Designing a minibinder against a metallo-beta-lactamase domain protein

The target is a bacterial protein containing a metallo-beta-lactamase domain. Its binding site is made largely of loops, with some helical segments and a little strand, and it mixes aromatic and aliphatic side chains with polar and charged ones.

Target sequence: MKKIVILLFTVLSVVACKKDAKQEQDVVEENKKVPLKLYMFDGGTVQVNMLGIFAQDDAYKDQSKTFADAIYLIQHPKGNILWDAGLSEDLIDQKPFTTSEGAFTVSRKAGIEEQLKSIGLTPKDIDYLALSHTHFDHSGSASKLTDATWIVQEEEYNYVTSEEQQTANKANYDAIKDLKNIKKINGDFDVFGDGSIVIVSTPGHTPGHQSLFVDLDMTGPLFLTGDLYHMEESRTHHRVPVFNHDVDQTLTSMEVFEKYAEQKGARVIIQHSQNDYNTLNPAPEPNL

Starting binder, 63 residues: MIDPDGENQPLKFAERKAILRYSLKRVYEGGLREEAEELRAIPITMETIPPLDKAARALLAKM

Computed backbone of the complex, before any changes:
Amino acid sequence: MKKIVILLFTVLSVVACKKDAKQEQDVVEENKKVPLKLYMFDGGTVQVNMLGIFAQDDAYKDQSKTFADAIYLIQHPKGNILWDAGLSEDLIDQKPFTTSEGAFTVSRKAGIEEQLKSIGLTPKDIDYLALSHTHFDHSGSASKLTDATWIVQEEEYNYVTSEEQQTANKANYDAIKDLKNIKKINGDFDVFGDGSIVIVSTPGHTPGHQSLFVDLDMTGPLFLTGDLYHMEESRTHHRVPVFNHDVDQTLTSMEVFEKYAEQKGARVIIQHSQNDYNTLNPAPEPNL
Amino acid sequence: MIDPDGENQPLKFAERKAILRYSLKRVYEGGLREEAEELRAIPITMETIPPLDKAARALLAKM
Repeated sequence: MKKIVILLFTVLSVVACKKDAKQEQDVVEENKKVPLKLYMFDGGTVQVNMLGIFAQDDAYKDQSKTFADAIYLIQHPKGNILWDAGLSEDLIDQKPFTTSEGAFTVSRKAGIEEQLKSIGLTPKDIDYLALSHTHFDHSGSASKLTDATWIVQEEEYNYVTSEEQQTANKANYDAIKDLKNIKKINGDFDVFGDGSIVIVSTPGHTPGHQSLFVDLDMTGPLFLTGDLYHMEESRTHHRVPVFNHDVDQTLTSMEVFEKYAEQKGARVIIQHSQNDYNTLNPAPEPNL
Repeated sequence: MIDPDGENQPLKFAERKAILRYSLKRVYEGGLREEAEELRAIPITMETIPPLDKAARALLAKM
């Protein structure tokens, strides 16, 4: 009797395992994406008067170009993350401002509060703030988001908060100085622990520059560059601006970024590209 | 507030230096070599960078 019961139990277990394994395999292949929404906001306009500074050689000599300056809100079931913060809100309702060396003319039409309101949110609804880096065209609304946890590479934090930078570049320090909740990271970071939103370390433009992977379902996976690339031609030819923190580190980060994009099958979004900006729905329409 | 002559610069000092050096290189390559070398001889500091920016822009405008 014990041997027959063991044999029957073994046969039933084999049949059940085959059925369960097949059903699990089918489910894993079809239905594992986290439901994300991406809203794209307008962080301002950067008119580049001296495009030549965006290469080490003469590739862009005597050219100018208009850069988009996008802000991205990603809604995840576990919370909201804002990626980049645009140009200073002090530019709103002002004439376009030209920097002292003449390289950039900048303007901004709408603040983060107004744009969040268009989708039924307030600054208090932002759980996380992450900046690609702390340049003036990416940190502009950060001071409006003081309830958020700021996720920042330790090297970027140390750079922007150094006494030298506070003295020499007070405006950039002032943009982030009131952020209370700071999460310092070192390298890549899976924001919600499910692989749907991953910060990828891509230093060189600034000491702690970073890029963002977003696994959208209908749109497909996106890889937001920050300022690893400013233009599609720079991505194609591996061009590095004369003002980057470290040229060789930037080139290494390009290799890391492109390998990650290929492995994920991600579409690259160059945040300053008007062409790439125009491929996404502007708020209040989500990208799913 | 942004102030091109003051403490509230939108660009970091290292970035301002790199862009100024690019401008002076363009002035030199454009044939205003003596003018470019005269400006290159001036140490780049927080005090000198606003007048150097102004001088470099004026020379670029002549080209």

Every structure described here, and every gain, loss or unchanged result, is a computational estimate rather than a measurement. Each step makes an edit to the binder and compares the variant with the baseline, the best design up to that point.

1. For binding to the target, is the Y22T variant an upgrade or a downgrade? Result: A large predicted downgrade. In the baseline, Y22 on the binder's first helix lays its ring against target M50, G52 and I53. With threonine there, the binder cannot be placed on the target with confidence, so its new contacts are unknown. A short, branched side chain probably cannot cover this hydrophobic patch. The starting design remains the baseline.

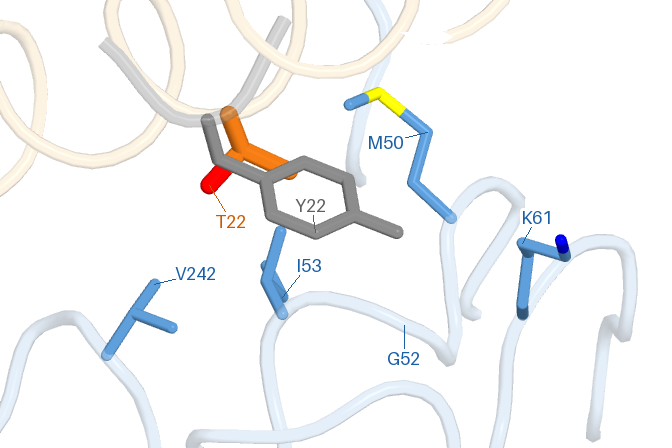
Y22T, overlaid on the earlier design's pose, with the old side chain in gray, the new one in orange and target residues including M50, G52 and I53 in blue. Here and below, any dashes link polar atoms that lie close in one sampled model; the text counts only contacts that most of the models share.

2. What's the binding verdict on D53E? Result: Favorable, with stronger predicted binding. On the binder's third helix, D53 hydrogen-bonds to target S100 and touches both S100 and E101, but its negative charge sits close to that of E101. Glutamate keeps the contacts, and its extra methylene appears to let the charges move apart. Elsewhere, binder Q9 gains a hydrogen bond to target S100, while binder L11 and I19 reach target E101 and A103, respectively. D53E is carried forward.

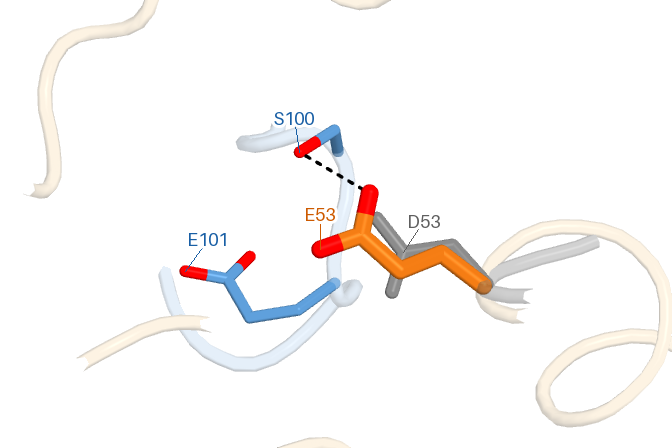
D53E beside target S100 and E101.

3. Does I19F give this binder better affinity for the target than the baseline has? Result: No, predicted affinity is far poorer. I19, on the binder's first helix, nestles among target I53, E101, A103 and F243. The phenylalanine variant has no reliably modelled binding position. A likely reason is that a space suited to isoleucine cannot take a larger, rigid ring. The baseline keeps I19.

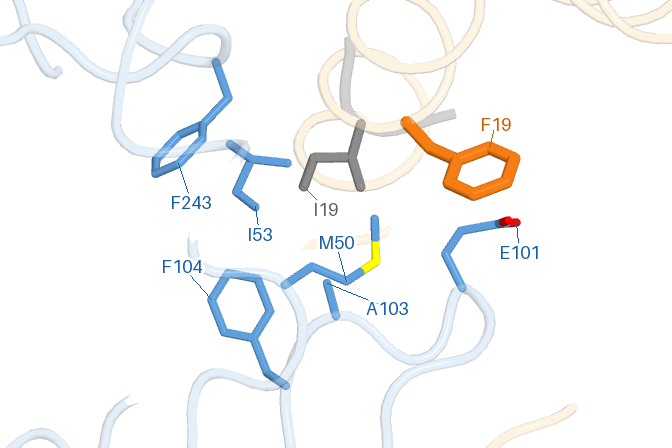
I19F among target I53, E101, A103 and F243.

4. Does I2Y bring about stronger binding than that of the baseline? Result: Yes, stronger binding is predicted. In the binder's N-terminal loop, I2 touches only target F97. Tyrosine keeps that contact, extends to target S88, F136 and A171, and hydrogen-bonds to target N172. There seems to be room here for a broad ring, which can cover more surface beside the target's own aromatic residues. I2Y joins D53E in the baseline.

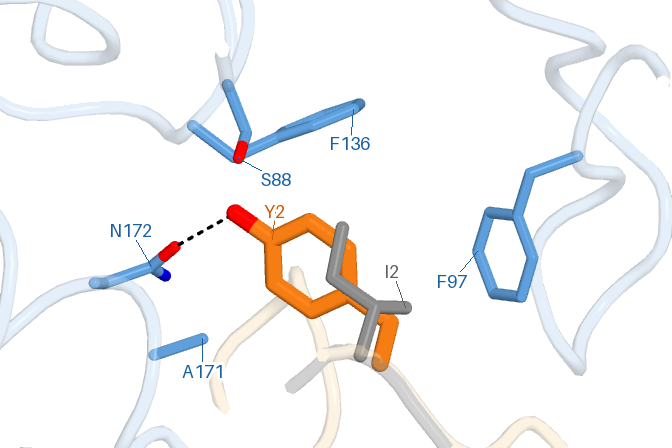
I2Y with target S88, F97, F136, A171 and N172.

5. Is the Y2F variant an upgrade or a downgrade for binding? Result: Neither; the prediction is a sideways move. Removing the hydroxyl from this loop residue costs the hydrogen bond to target N172, but the ring still meets target S88, F97, F136 and A171. This suggests that the benefit of tyrosine comes mainly from its ring. The baseline keeps Y2.

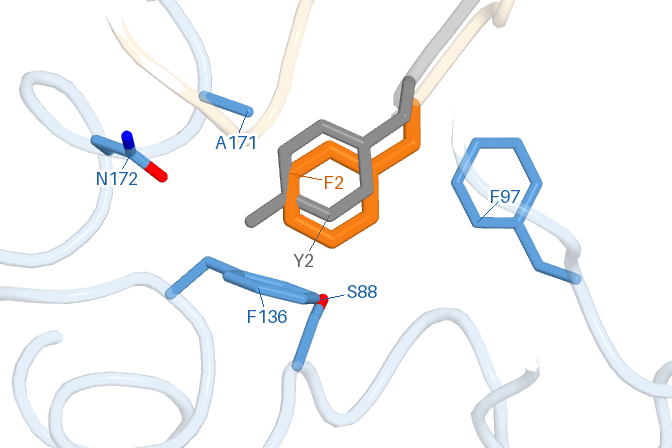
Y2F with target S88, F97, F136, A171 and N172.

6. What's the binding verdict on N8V? Result: Indifferent, with no real change predicted. Binder N8, in the N-terminal loop, rests against target A171 and hydrogen-bonds to its backbone. Valine has no side-chain amide and only grazes that residue. Binder Q9 and L11 also lose backbone hydrogen bonds to target N169. In exchange, binder Y2 meets target L91, binder L11 meets target T99, and binder K12 hydrogen-bonds to target T134. The gains may offset the losses, and N8 stays.

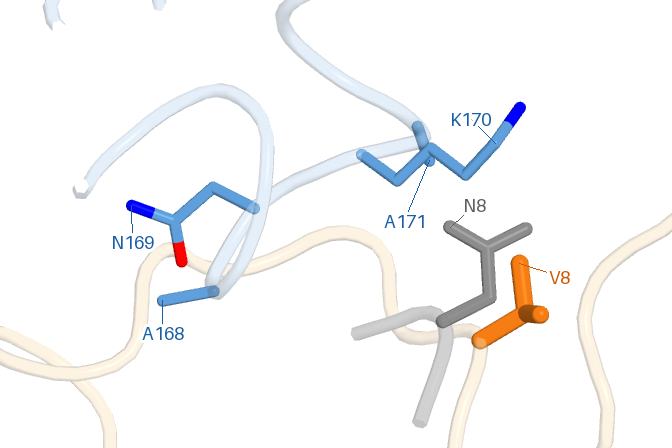
N8V near target A168, N169, K170 and A171.

7. Does K12G give the binder better affinity than the baseline has? Result: Yes, better predicted affinity. K12 lies just before the binder's first helix, leaning on target Y159 and Q165. Glycine gives up those contacts, but its backbone hydrogen-bonds to target N169, and neighboring binder F13 forms a backbone-to-backbone hydrogen bond with target A168. Glycine's small size and flexibility plausibly let the main chain settle against the target.

The rest of the loop adjusts too. Binder Y2 trades target A171 for L91, binder L11 reaches target T99, and binder N8 and Q9 lose their respective hydrogen bonds to target A171 and N169. The baseline is now D53E+I2Y+K12G.

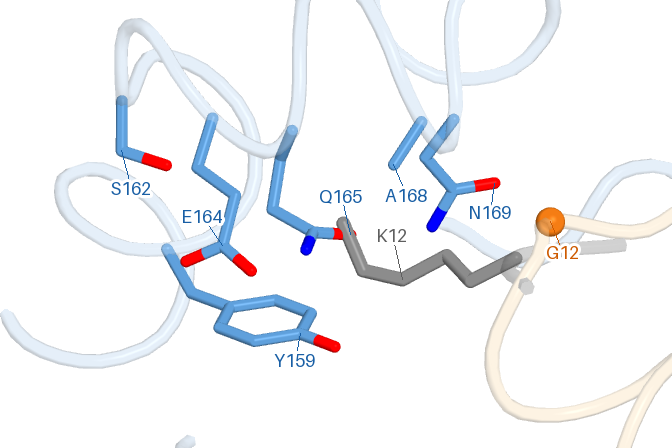
K12G with target Y159, Q165, A168 and N169.

8. Does Y22F bring about stronger binding than that of the baseline? Result: No; computed binding roughly matches it. Phenylalanine on the first helix covers target M50, G52 and I53 as tyrosine does, so the hydroxyl looks dispensable. Binder K25 loses its salt bridge with target D58, and binder R26 no longer rests against target K61, at little apparent cost. Y22 is retained.

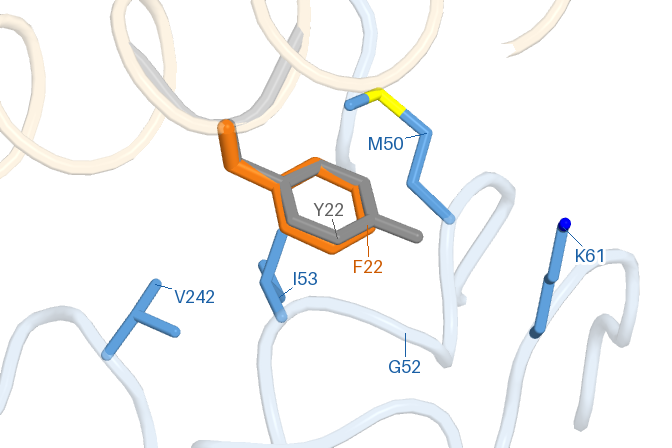
Y22F beside target M50, G52, I53 and K61.

9. For binding to the target, is Y22D an upgrade or a downgrade? Result: A downgrade, and a large one in the prediction. Aspartate leaves target M50, G52 and I53 and touches target V242 instead. Other contacts shift: binder E15 gains a hydrogen bond to target Y159, and binder I19 moves from target A103 to F243, but the salt bridge from binder K25 to target D58 is lost and binder E53 nears the like charge of target E101. A small, charged group is a poor match for a hydrophobic patch. Taken with the threonine and phenylalanine variants, this points to a need for a large ring at position 22. The baseline stands.

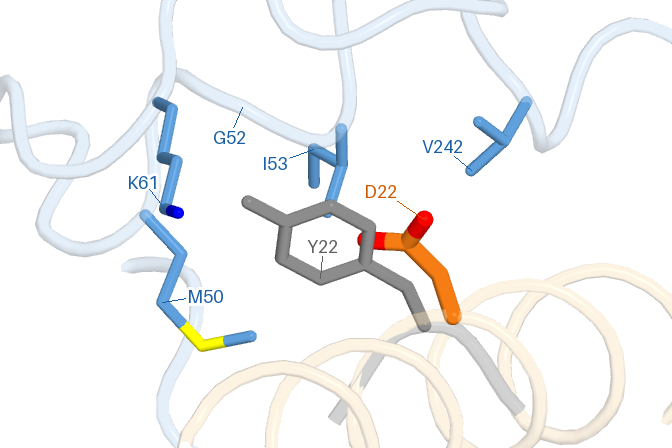
Y22D with target M50, G52, I53 and V242.

10. What's the binding verdict on Y2F, now that the baseline carries G12? Result: Indifferent; predicted binding hardly changes. In this version of the loop, binder Y2 lies against target S88, L91 and F97. Phenylalanine loses touch with L91 but keeps the others. Again the ring seems to matter more than the hydroxyl, and Y2 stays.

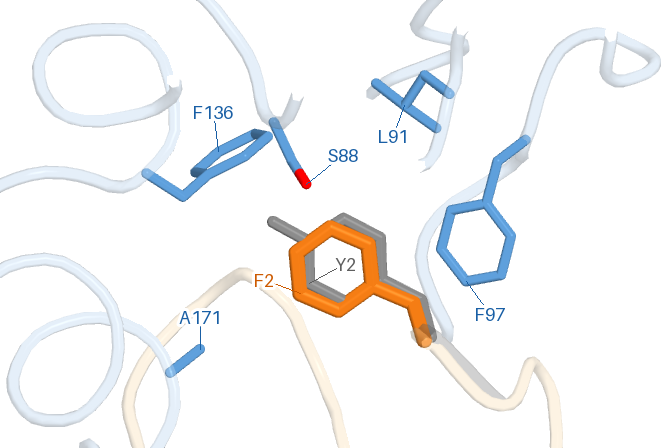
Y2F near target S88, L91 and F97.

11. Does P4R give the binder better affinity than the baseline has? Result: No, about equal affinity is predicted. P4, in the binder's N-terminal loop, touches target F97. The longer arginine also reaches target T98 and S100 and hydrogen-bonds to the backbone of target T99. Meanwhile, binder R57 loses contact with target G102, and the charges of binder E53 and target E101 draw closer. These changes, or the loss of proline's rigidity, may cancel the added contacts. P4 is kept.

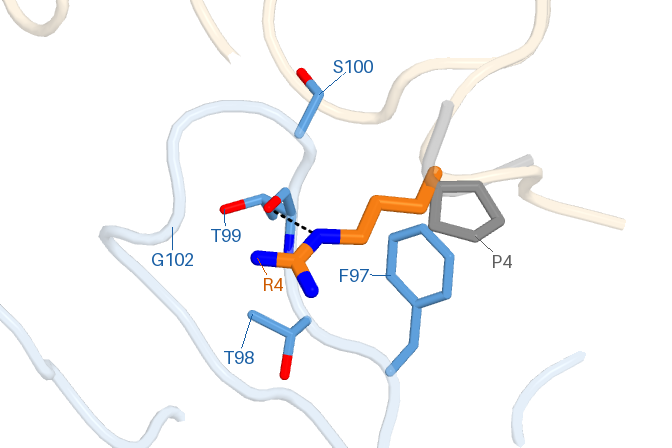
P4R alongside target F97, T98, T99 and S100.

12. Does R26H bring about stronger binding than that of the baseline? Result: No; modelled binding stays about level. R26, on the binder's first helix, forms a salt bridge with target D62 but also lies against the positively charged target K61. Histidine still touches K61 and hydrogen-bonds to D62, while binder L11 gains contact with target E101. A mostly neutral side chain probably gives up an attraction and a repulsion together. The baseline keeps R26.

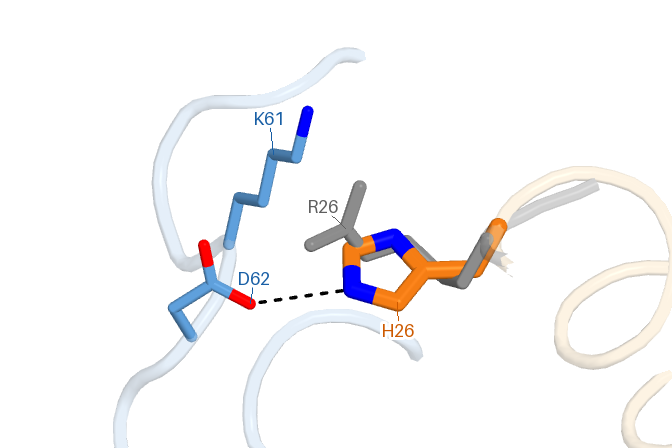
R26H beside target K61 and D62.

13. Is the F13L variant an upgrade or a downgrade for binding? Result: Neither; it is computed to be a sideways move. F13, at the start of the binder's first helix, touches target A168 and shares a backbone-to-backbone hydrogen bond with it. Leucine loses the packing but keeps the bond, and binder A18 picks up target V242. The main chain may therefore count for more than the ring here. F13 remains.

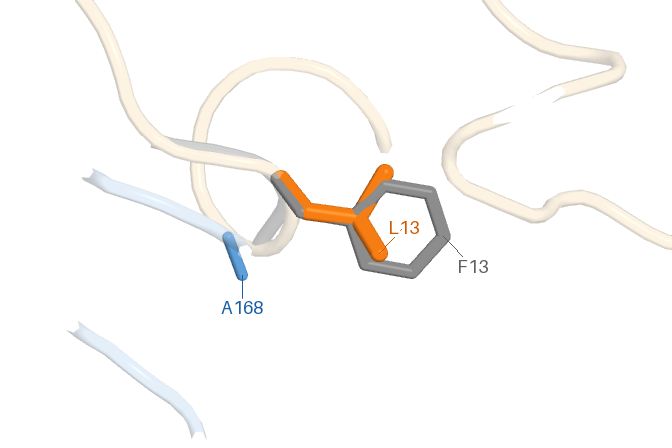
F13L next to target A168.

14. What's the binding verdict on P4V? Result: Indifferent, with no real change expected. Valine preserves the loop's contact with target F97 and adds one with target S100. Since proline, arginine and valine all reach F97 and fare alike, this position appears tolerant of quite different side chains. The edit is not carried forward.

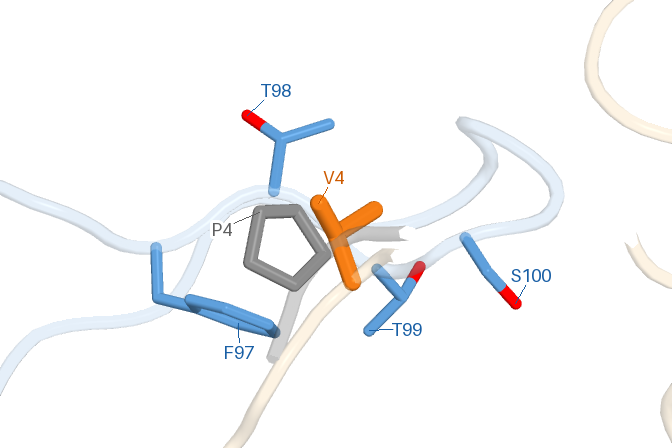
P4V with target F97, T98, T99 and S100.

15. Does R57L give the binder better affinity than the baseline has? Result: No, predicted affinity is about equal. R57, on the binder's third helix, hydrogen-bonds to the backbone of target S100 and lies along target E101 and G102. Leucine keeps the packing but cannot make that bond. Binder Y22 also loses touch with target M50, and binder E53 approaches the charge of target E101. The contacts do not explain why these changes cost so little. R57 stays.

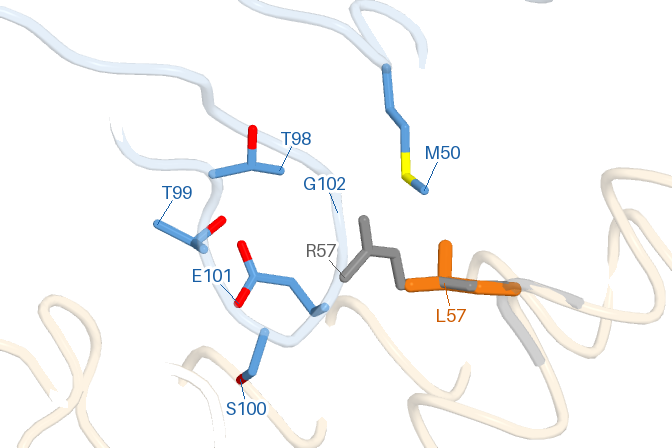
R57L near target S100, E101 and G102.

16. Does R26K bring about stronger binding than that of the baseline? Result: No; predicted binding is much the same. Lysine keeps a positive charge on the first helix, but it only brushes target K61 and makes no salt bridge with target D62. Binder E53 again sits near the like charge of target E101. As with histidine, losing the attraction to D62 may be balanced by less repulsion from K61. The baseline is unchanged.

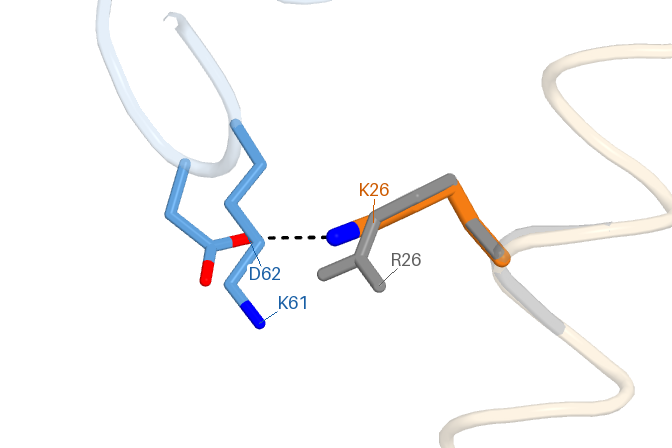
R26K beside target K61 and D62.

17. For binding to the target, is R57N an upgrade or a downgrade? Result: Neither, according to the prediction. Asparagine on the third helix keeps the hydrogen bond to the backbone of target S100, but the shorter side chain loses target E101 and G102. Binder I19 gains contact with target F243, while the charges of binder E53 and target E101 come closer. Together with R57L, this suggests that position 57 can spare either its hydrogen bond or its packing. R57 is retained.

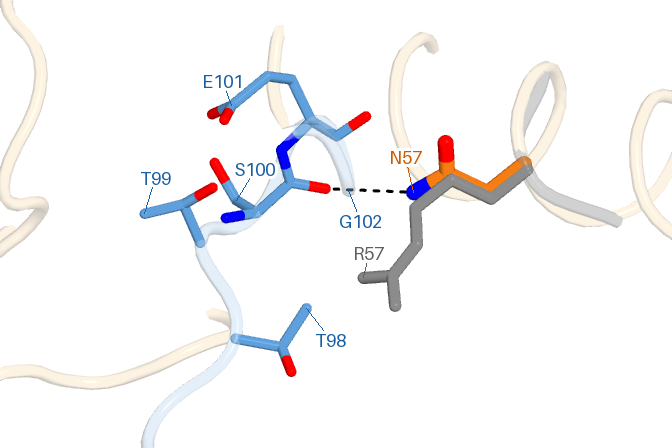
R57N with target S100, E101 and G102.

The best design overall is I2Y+K12G+D53E, which is predicted to bind far better than the starting design.

Final sequence: MYDPDGENQPLGFAERKAILRYSLKRVYEGGLREEAEELRAIPITMETIPPLEKAARALLAKM

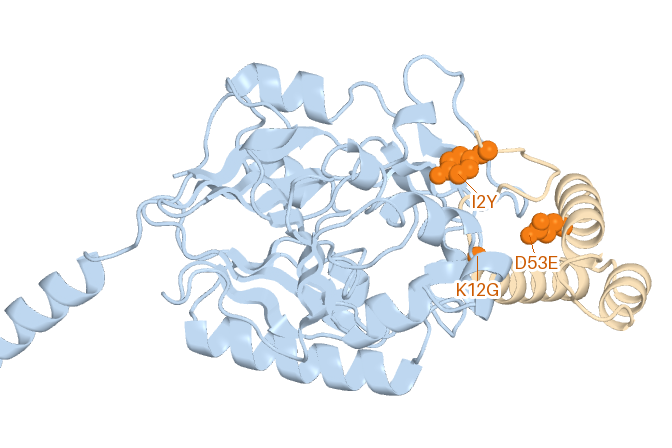
The whole final complex, with the target in pale blue, the binder in pale orange and the side chains that differ from the start as orange spheres.

What does this target want from a binder? The predictions favor a first helix with well-fitted hydrophobic side chains. Binder position 22 does best with an aromatic ring, tyrosine or phenylalanine, over target M50, G52 and I53. Position 19 suits isoleucine, which fits among target I53, E101 and A103. The edits to avoid are a small polar or acidic residue at 22 and a bulky ring at 19, which bring the largest predicted losses.

In the binder's N-terminal loop, the predictions favor an aromatic residue at position 2, beside target F97, and glycine at 12, where the main chain at 12 and 13 hydrogen-bonds to target N169 and A168. Binder P10 and L11 also cover an aromatic surface formed by target F97, F104 and F136, though no step tests them. On the third helix, glutamate is preferred to aspartate at 53, probably because it bonds to target S100 while holding its charge farther from target E101.

Binder positions 4, 8, 13, 26 and 57 accept the substitutions tried with little predicted effect, even when a hydrogen bond or salt bridge comes or goes. They appear to offer room for variation, as long as the hydrophobic fit at 2, 19 and 22 is preserved.